How can a binder grip a surface made mostly of loops, where an aromatic ring and exposed backbone lie among acidic and basic side chains? It must cover the nonpolar parts while compensating polar groups for the water they lose. Here that surface belongs to a CopC domain-containing protein, and the binder is a nanobody.

Target sequence: MQVTLKYSMRAFAAAMLFAAAQLAQAHAHMTRAEPAVGAAVAAPKQVTLEFDDALEPAFSSVEVTDAAGKTVTSGKSRIDGHDKKRMSVDLETLTPGTYRVKWVAVAADGHRTERSYTFDVKH

Starting binder: QVQLVESGGGLVQAGGSLRLSCAASGFTVRGKLMAWYRQAPGKEREWVAAIFEDGDDTKYADSVKGRFTISRDNAKNTVYLQMNSLKPEDTAVYYCYVLMGGEYWGQGTQVTVSA

The two are predicted to dock like this:
């Protein structure tokens, strides 16, 4: 009886650890955007996003479109060489209007998150 | 222990087909971001295809779109790369890859496409 309980307690603890590891799968969450979500700003030269987890460059990206759905990003998005939680993309010269930022973030655990938001360019 | 073992490489003439297999052990391929990379002599390793954790979403490098198909068989715990219309520039060592709290790589399988 004591040996069976001892093995059951260890098996239970191991199962709890595996379950916790599986439940603690990390999805990268955006913590900051420049321009900020919903901001009205002078025409920016780039979009910069910061995340709470390091991003995998091969699978993470950001794109910006205008109100007509036309891509206004110049070149490919990039992960910062020193801060892998930071992703940015250069922009074409923007005219006043509303712009949609769509980003894809893949963290080290292989989970992909996709979100979008807007900002406005003034005058 | 996480292991990825590639097979199905070989010598094939241009225009031919091969199917690479990646047998996984130590984890289940279901729900994982799995990919194929390749490295030609004197070049950096480059991404070829990915299948994402949700099972049906796939992405391909521009150089292989329409010719290569990544798939997974959860019952066999195996990921495949079907390669059609092969070209000499597809010659490389092909590596299986999984992203799950870190990068894990197979040993690679050689694909040689002769003119």
């Amino acid at each position: 009886m004591q040996v069976t309980l001892k093995y059951s307690m260890r098996a239970f603890a191991a199962a709890m650890l595996f379950a916790a590891a599986q439940l603690a799968q990390a999805h990268a969450h955006m913590t900051r955007a420049e321009p900020a979500v919903g901001a009205a700003v002078a025409a920016p030269k780039q979009v910069t996003l910061e995340f709470d987890d390091a991003l995998e460059p091969a699978f993470s990206s950001v794109e910006v479109t205008d109100a007509a759905g036309k891509t206004v990003t110049s070149g490919k998005s990039r992960i910062d060489g020193h801060d892998k939680k930071r992703m940015s993309v250069d922009l074409e010269t923007l005219t006043p209007g509303t712009y949609r930022v769509k980003w894809v973030a893949v963290a080290a655990d292989g989970h992909r998150t996709e979100r979008s938001y807007t900002f406005d360019v003034k005058h | 222990q996480v292991q990825l073992v590639e097979s199905g490489g070989g010598l094939v003439q241009a225009g031919g087909s091969l199917r690479l297999s990646c047998a996984a052990s130590g984890f289940t391929v279901r729900g994982k971001l799995m990919a194929w990379y390749r490295q030609a002599p004197g070049k950096e390793r480059e991404w070829v295809a990915a299948i994402f954790e949700d099972g049906d979403d796939t992405k391909y490098a521009d150089s292989v779109k329409g010719r290569f198909t990544i798939s997974r068989d959860n019952a066999k715990n195996t990921v495949y790369l079907q390669m059609n219309s092969l070209k000499p520039e597809d010659t490389a060592v092909y590596y299986c890859y999984v992203l799950m709290g870190g990068e894990y790589w197979g040993q690679g399988t050689q694909v040689t496409v002769s003119a």

All structures and binding effects below come from computation, and none is an experimental measurement. Numbering is sequential along each chain, without an antibody scheme. Target residues are always labelled as such; all others belong to the binder, whose recognition loops are CDR1, CDR2 and CDR3. Each trial edits the reference, the best design so far, and is compared with it.

Problem 1. How does L33I+A35E+F52V alter the way the binder recognises the target?

Solution. Predicted recognition worsens. In the reference, Leu33 in CDR1 and Phe52 in CDR2 both rest against target Phe59, with Ala35 close by. The variant cannot be placed reliably, but trimming an aromatic side chain and adding a charge near that ring plausibly spoils a nonpolar patch.

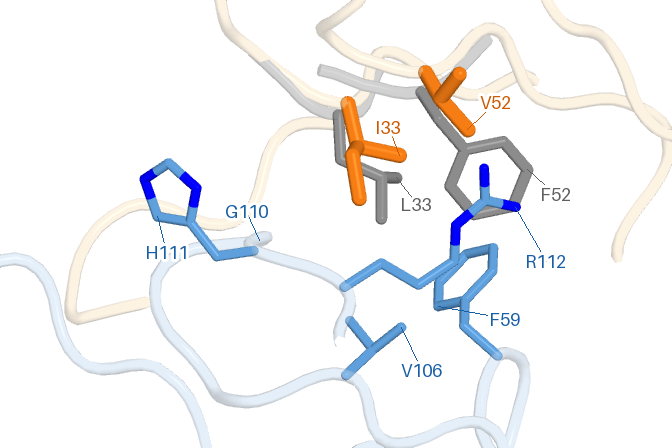
L33I and F52V on the earlier design's pose, with old side chains gray, new ones orange, and target residues, including Phe59 and Arg112, blue. In every panel, a dashed line is a polar contact in that particular model; the description keeps to bonds found in a majority of the models.

Problem 2. Is L99P+M100I+E103R expected to increase the affinity of the binder for the target?

Solution. Yes, a large increase is expected. In CDR3, Glu103 holds a negative charge near target Glu56. Arg103 replaces that repulsion with a salt bridge and also hydrogen-bonds to the backbone of target Ala54. Pro99 and Ile100 add backbone hydrogen bonds to target Gly110 and Ala108, respectively, while Tyr97 shifts from target Phe59 to Glu56. Charge reversal is an appealing explanation, though it is not tested alone. This variant becomes the reference.

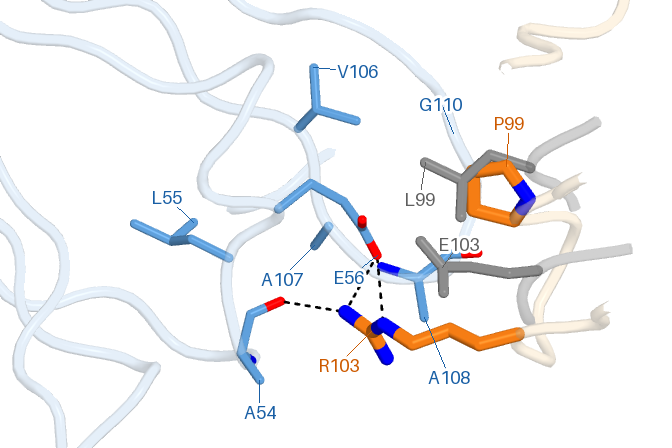
L99P and E103R beside target Ala54, Glu56, Ala108 and Gly110.

Problem 3. Any binding penalty from E53T+I100L+R103F?

Solution. Yes, a large predicted penalty. No dependable structure emerges, but phenylalanine cannot reproduce the salt bridge from Arg103 to target Glu56, and threonine may be too short to keep the hydrogen bond from Glu53 in CDR2 to target His111.

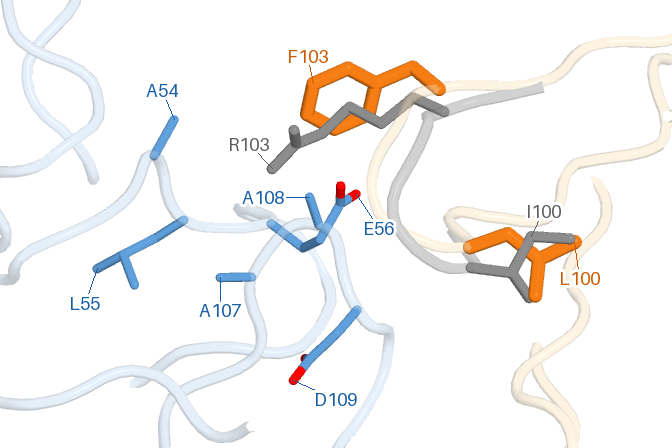
R103F and I100L, overlaid on the earlier pose near target Glu56 and Ala108.

Problem 4. What does A50I+F52Q+R103M do to binding?

Solution. It greatly weakens predicted binding, leaving the pose uncertain. Ala50 and Phe52 in CDR2 both touch target Phe59, which isoleucine could crowd and glutamine would probably cover poorly. Methionine keeps much of the length of Arg103 without its charge.

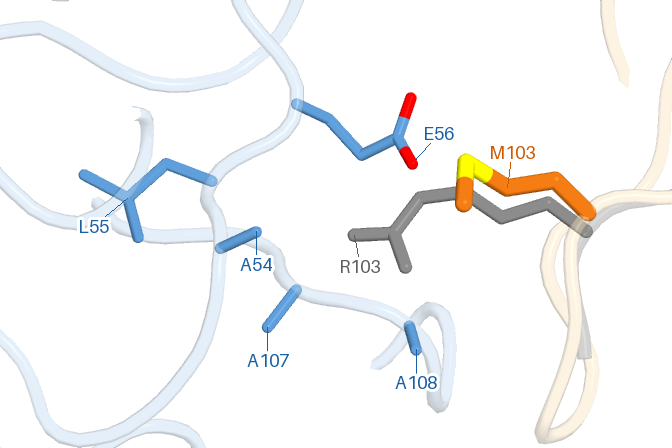
R103M, placed on the earlier pose beside target Ala54, Glu56 and Ala108.

Problem 5. If F52Y+P99N+I100V were made, would binding to the target suffer?

Solution. Yes, binding is predicted to suffer badly. Tyrosine adds a hydroxyl to the ring that meets target Phe59 and Arg112, while asparagine puts a polar group where Pro99 lies against target Ala108 and Gly110. Burying either could be costly, but there is no trustworthy pose to check.

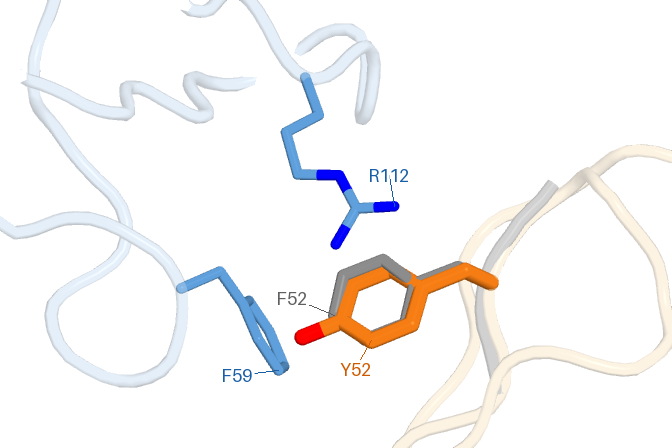
F52Y, overlaid on the earlier pose with target Phe59 and Arg112.

Problem 6. How does F52L+D57Q+P99L alter recognition of the target?

Solution. Modelled recognition worsens sharply. Leucine removes the aromatic ring at position 52, and glutamine removes the charge that pairs Asp57 in CDR2 with target Arg112. Those losses could explain the result; with the new contacts unresolved, the role of Leu99 is unknown.

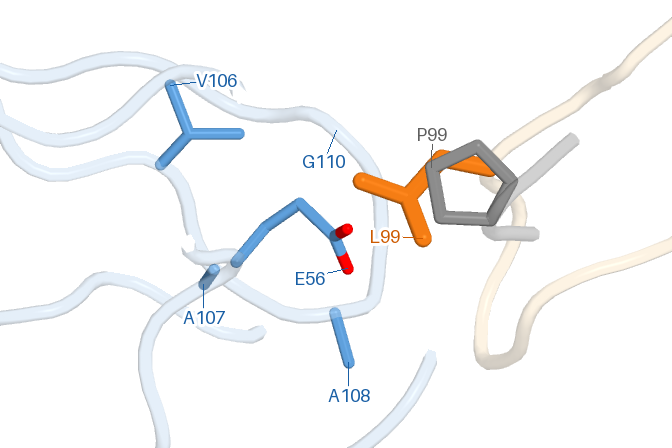
P99L among target Glu56, Ala108 and Gly110.

Problem 7. Is L33V+Y97E+I100V expected to increase affinity?

Solution. No; a large decrease is expected. Tyr97 in CDR3 hydrogen-bonds to target Glu56, so a glutamate there would probably repel its former partner. Valine also shortens the reach of Leu33 toward target Phe59 and Val106. The variant's own placement is uncertain.

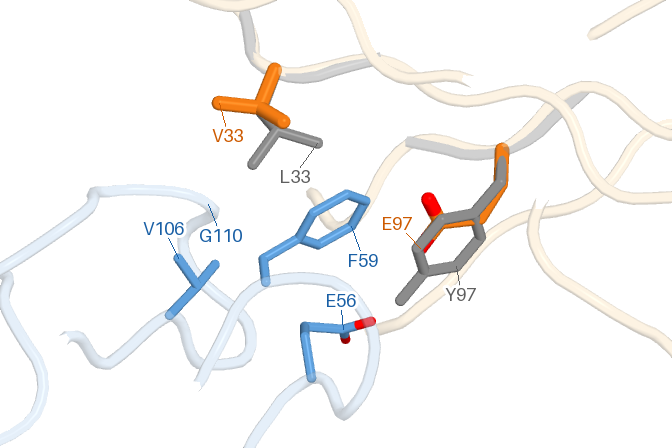
L33V and Y97E, set on the earlier pose near target Glu56, Phe59 and Val106.

Problem 8. Any binding penalty from Y97K+I100G+G102T?

Solution. Yes, a heavy penalty is predicted, and no clear pose results. Lysine might seem a good partner for target Glu56, but it gives up the ring that Tyr97 lays against that residue. Adding one glycine and removing another may also reshape CDR3 where its backbone meets target Ala108.

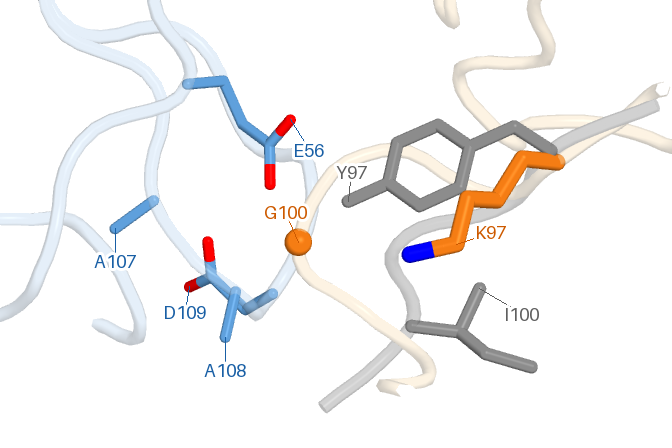
I100G and Y97K, overlaid on the earlier pose near target Glu56 and Ala108.

Problem 9. What does P99L+I100H+R103K do to binding?

Solution. It weakens computed binding severely. Lysine keeps the positive charge but lacks arginine's broad hydrogen-bonding head, so it may struggle to engage target Glu56 and Ala54 together. Without a reliable structure, disturbed backbone bonds at positions 99 and 100 are equally plausible.

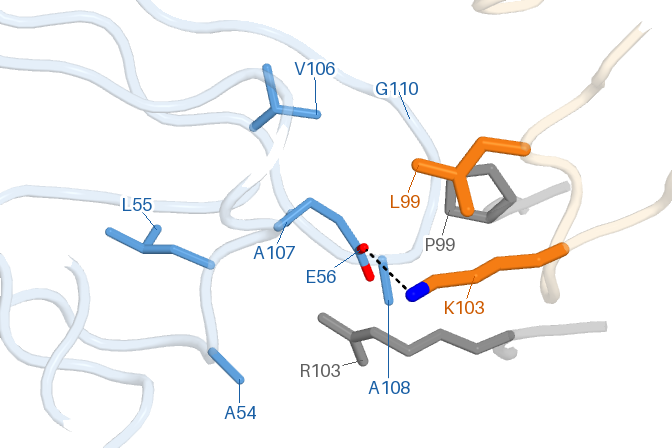
P99L and R103K beside target Ala54, Glu56 and Ala108.

Problem 10. If E53D+P99L+R103E were made, would binding suffer?

Solution. Yes, predicted binding would suffer. Asp53 keeps the hydrogen bond to target His111 and adds one to the backbone of target Arg112. However, Leu99 lacks proline's backbone bond to target Gly110, Glu103 again confronts target Glu56, and Tyr97 lets go of that residue. The restored repulsion probably helps outweigh the gains in CDR2.

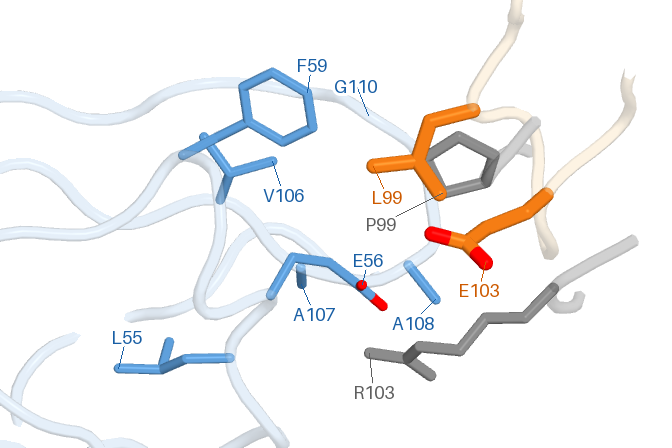
P99L and R103E beside target Glu56, Phe59 and Gly110.

Problem 11. How does K59Y+P99G+R103K alter recognition of the target?

Solution. Predicted recognition becomes much worse, with no settled pose. Lys59 in CDR2 has no persistent contact in the reference, so suspicion falls on CDR3. Glycine removes the side chain resting on target Ala108 and Gly110 and may loosen the loop, while lysine may imitate Arg103 poorly.

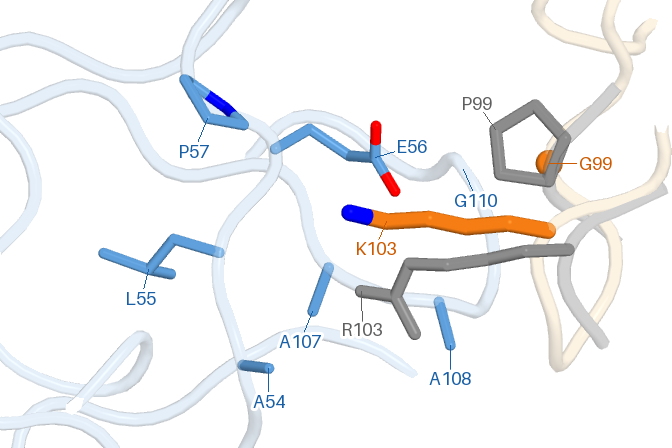
R103K and P99G, placed on the earlier pose near target Glu56, Ala108 and Gly110.

Problem 12. Is P99F+I100L+G101Y expected to increase affinity?

Solution. No; a steep decrease is expected. In the reference, this stretch of CDR3 pairs its backbone with that of target Ala108 and Gly110. Bulky rings and the loss of glycine's flexibility could prevent so close an approach, although the new arrangement is unresolved.

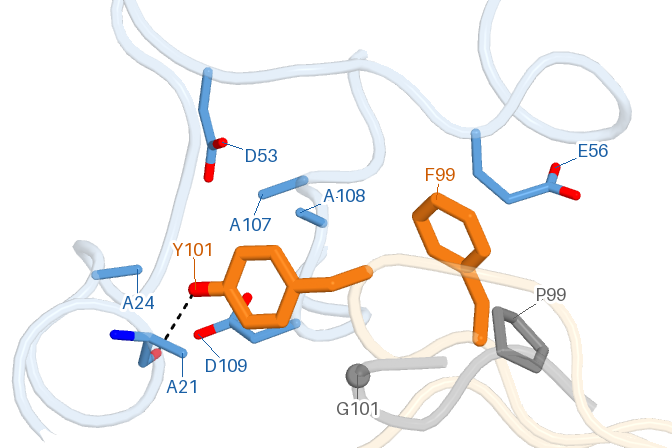
P99F and G101Y with target Glu56, Ala108 and Asp109.

Problem 13. Any binding penalty from A50L+D57W+Y97R?

Solution. Yes, the computed penalty is large. Tryptophan cannot keep the salt bridge from Asp57 to target Arg112, and leucine may overfill the space beside target Phe59. Arg97 could in principle pair with target Glu56, but no credible pose shows it doing so.

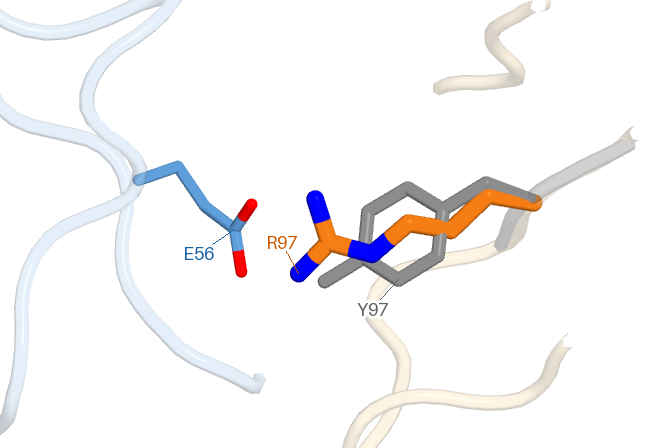
Y97R, overlaid on the earlier pose beside target Glu56.

Problem 14. What does G31N+L33S+P99L do to binding?

Solution. It strengthens predicted binding. Ser33 gives up leucine's contact with target Val106, still touches target Phe59, and hydrogen-bonds to the backbone of target Gly110. Leu99 loses proline's backbone bond but extends to target Glu56 and Phe59, and Ala35 also closes on that ring. Asn31 makes no lasting contact. Since P99L also appears in losing variants, its value may depend on its neighbours, with serine perhaps making room and taking over the hydrogen bond. This variant becomes the reference.

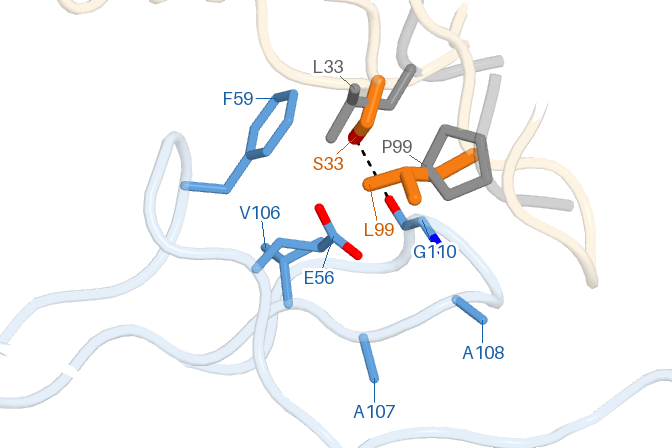
P99L and L33S around target Glu56, Phe59 and Gly110.

Problem 15. If N31G+S33F+D54N were made, would binding suffer?

Solution. Yes, binding is expected to suffer. Phe33 still touches target Phe59 and Gly110 but has no hydroxyl to bond with the backbone. In CDR2, neutral Asn54 loses the salt bridge to target Arg112. Either polar loss could contribute.

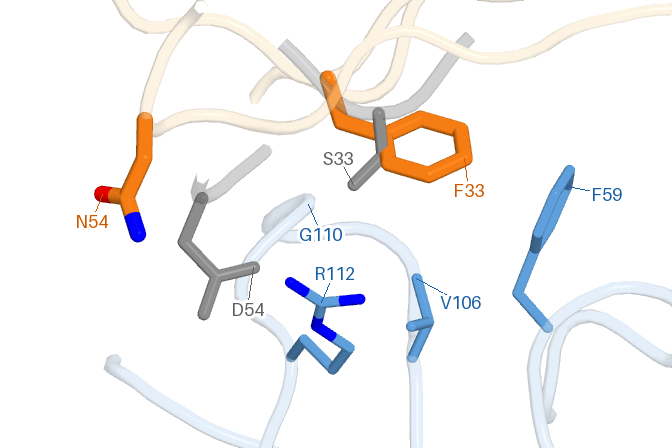
S33F and D54N near target Phe59, Gly110 and Arg112.

Problem 16. How does S33N+F52E+Y97V alter recognition of the target?

Solution. Modelled recognition worsens greatly. Asn33 misses the bond to target Gly110, Glu52 only grazes target Phe59, and Val97 no longer reaches target Glu56. Glu53 also releases target His111 and Arg112. New hydrogen bonds from Tyr37 and the CDR3 backbone apparently cannot compensate.

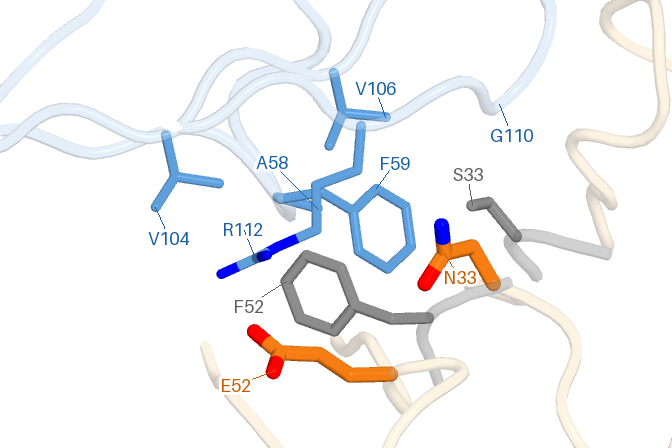
S33N and F52E near target Phe59, Gly110 and Arg112.

Problem 17. Is I51W+F52W+Y97K expected to increase affinity?

Solution. No; a large decrease is expected. Trp52 adds contact with target Val106 and Lys97 forms a salt bridge with target Glu56, while position 51 stays marginal. These contacts do not explain the drop. A possible cause lies next door, where Ser33 loses its hold on target Phe59 and Gly110, perhaps displaced by the added bulk.

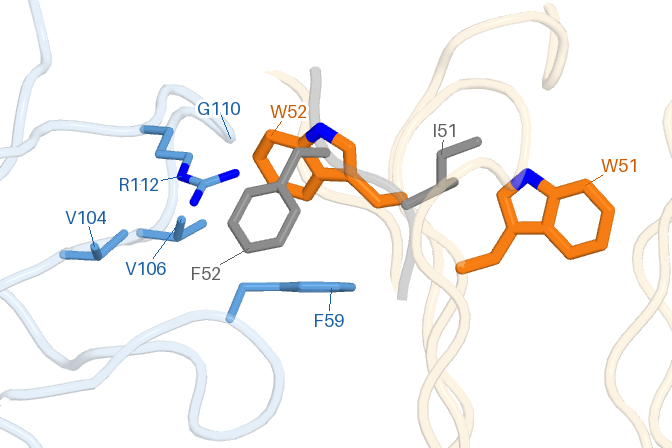
F52W and I51W with target Phe59, Val106 and Arg112.

Problem 18. Any binding penalty from Y97H+I100V+G102V?

Solution. Yes, a penalty is predicted. His97 keeps the hydrogen bond to target Glu56 but not tyrosine's close packing, and Lys59 loses a bond to the backbone of target Ser60. Yet Val100 and Tyr37 gain hydrogen bonds and Val102 stays peripheral, so the contacts explain the result only partly.

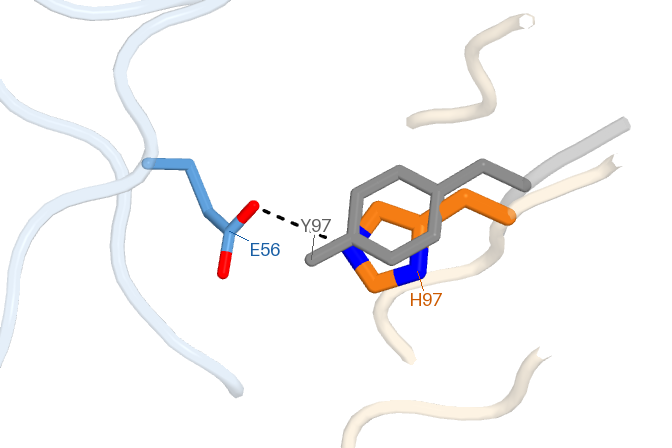
Y97H beside target Glu56.

Problem 19. What does N31G+D54S+R103E do to binding?

Solution. It sharply weakens predicted binding. The variant has no dependable pose, but serine cannot keep the salt bridge from Asp54 to target Arg112, and Glu103 would turn attraction to target Glu56 into repulsion. Charge pairing probably fails in both CDR2 and CDR3.

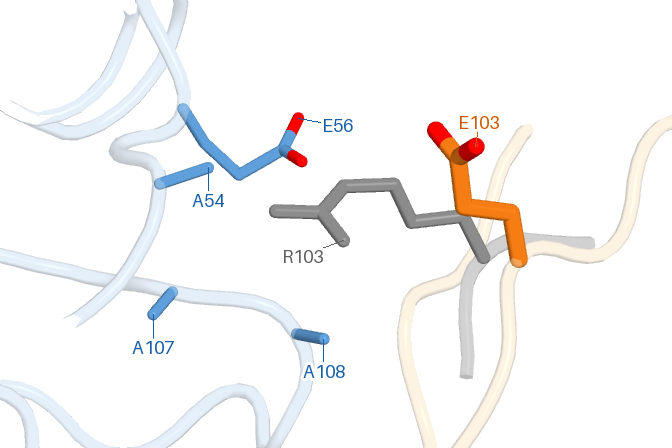
R103E, set on the earlier pose near target Ala54, Glu56 and Ala108.

The best design overall comes from trial 14. It differs from the start by G31N+L33S+M100I+E103R, with position 99 back at leucine. It is predicted to bind far better than the starting binder, and confidence in its modelled interface is moderate.

Final binder: QVQLVESGGGLVQAGGSLRLSCAASGFTVRNKSMAWYRQAPGKEREWVAAIFEDGDDTKYADSVKGRFTISRDNAKNTVYLQMNSLKPEDTAVYYCYVLIGGRYWGQGTQVTVSA

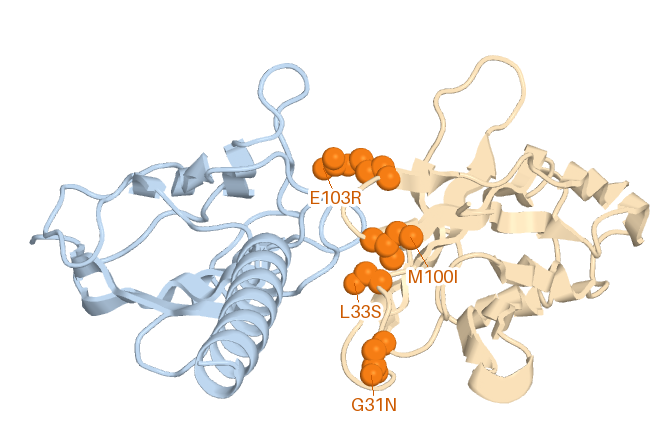
The whole final complex, with the target pale blue, the binder pale orange, and side chains that differ from the start as orange spheres.

The predictions favor a binder that surrounds target Phe59 with a phenylalanine at 52, small residues at 33, 35 and 50, and leucine at 99 when serine occupies 33. They also favor hydrogen bonds to the target's loop backbone, from Ser33 to target Gly110 and from Gly101 to target Ala108.

Around this centre, they favor complementary charge: arginine at 103, supported by tyrosine at 97, for target Glu56, and acidic side chains at 53, 54 and 57 for target His111 and Arg112. Asn31 and Ile100 are carried along without separate evidence of benefit.

They disfavor acids facing target Glu56, loss of the CDR2 salt bridges, and extra bulk at positions 50 to 52 or at the CDR3 glycines. Because every trial combines edits, these preferences are inferences from the overall pattern.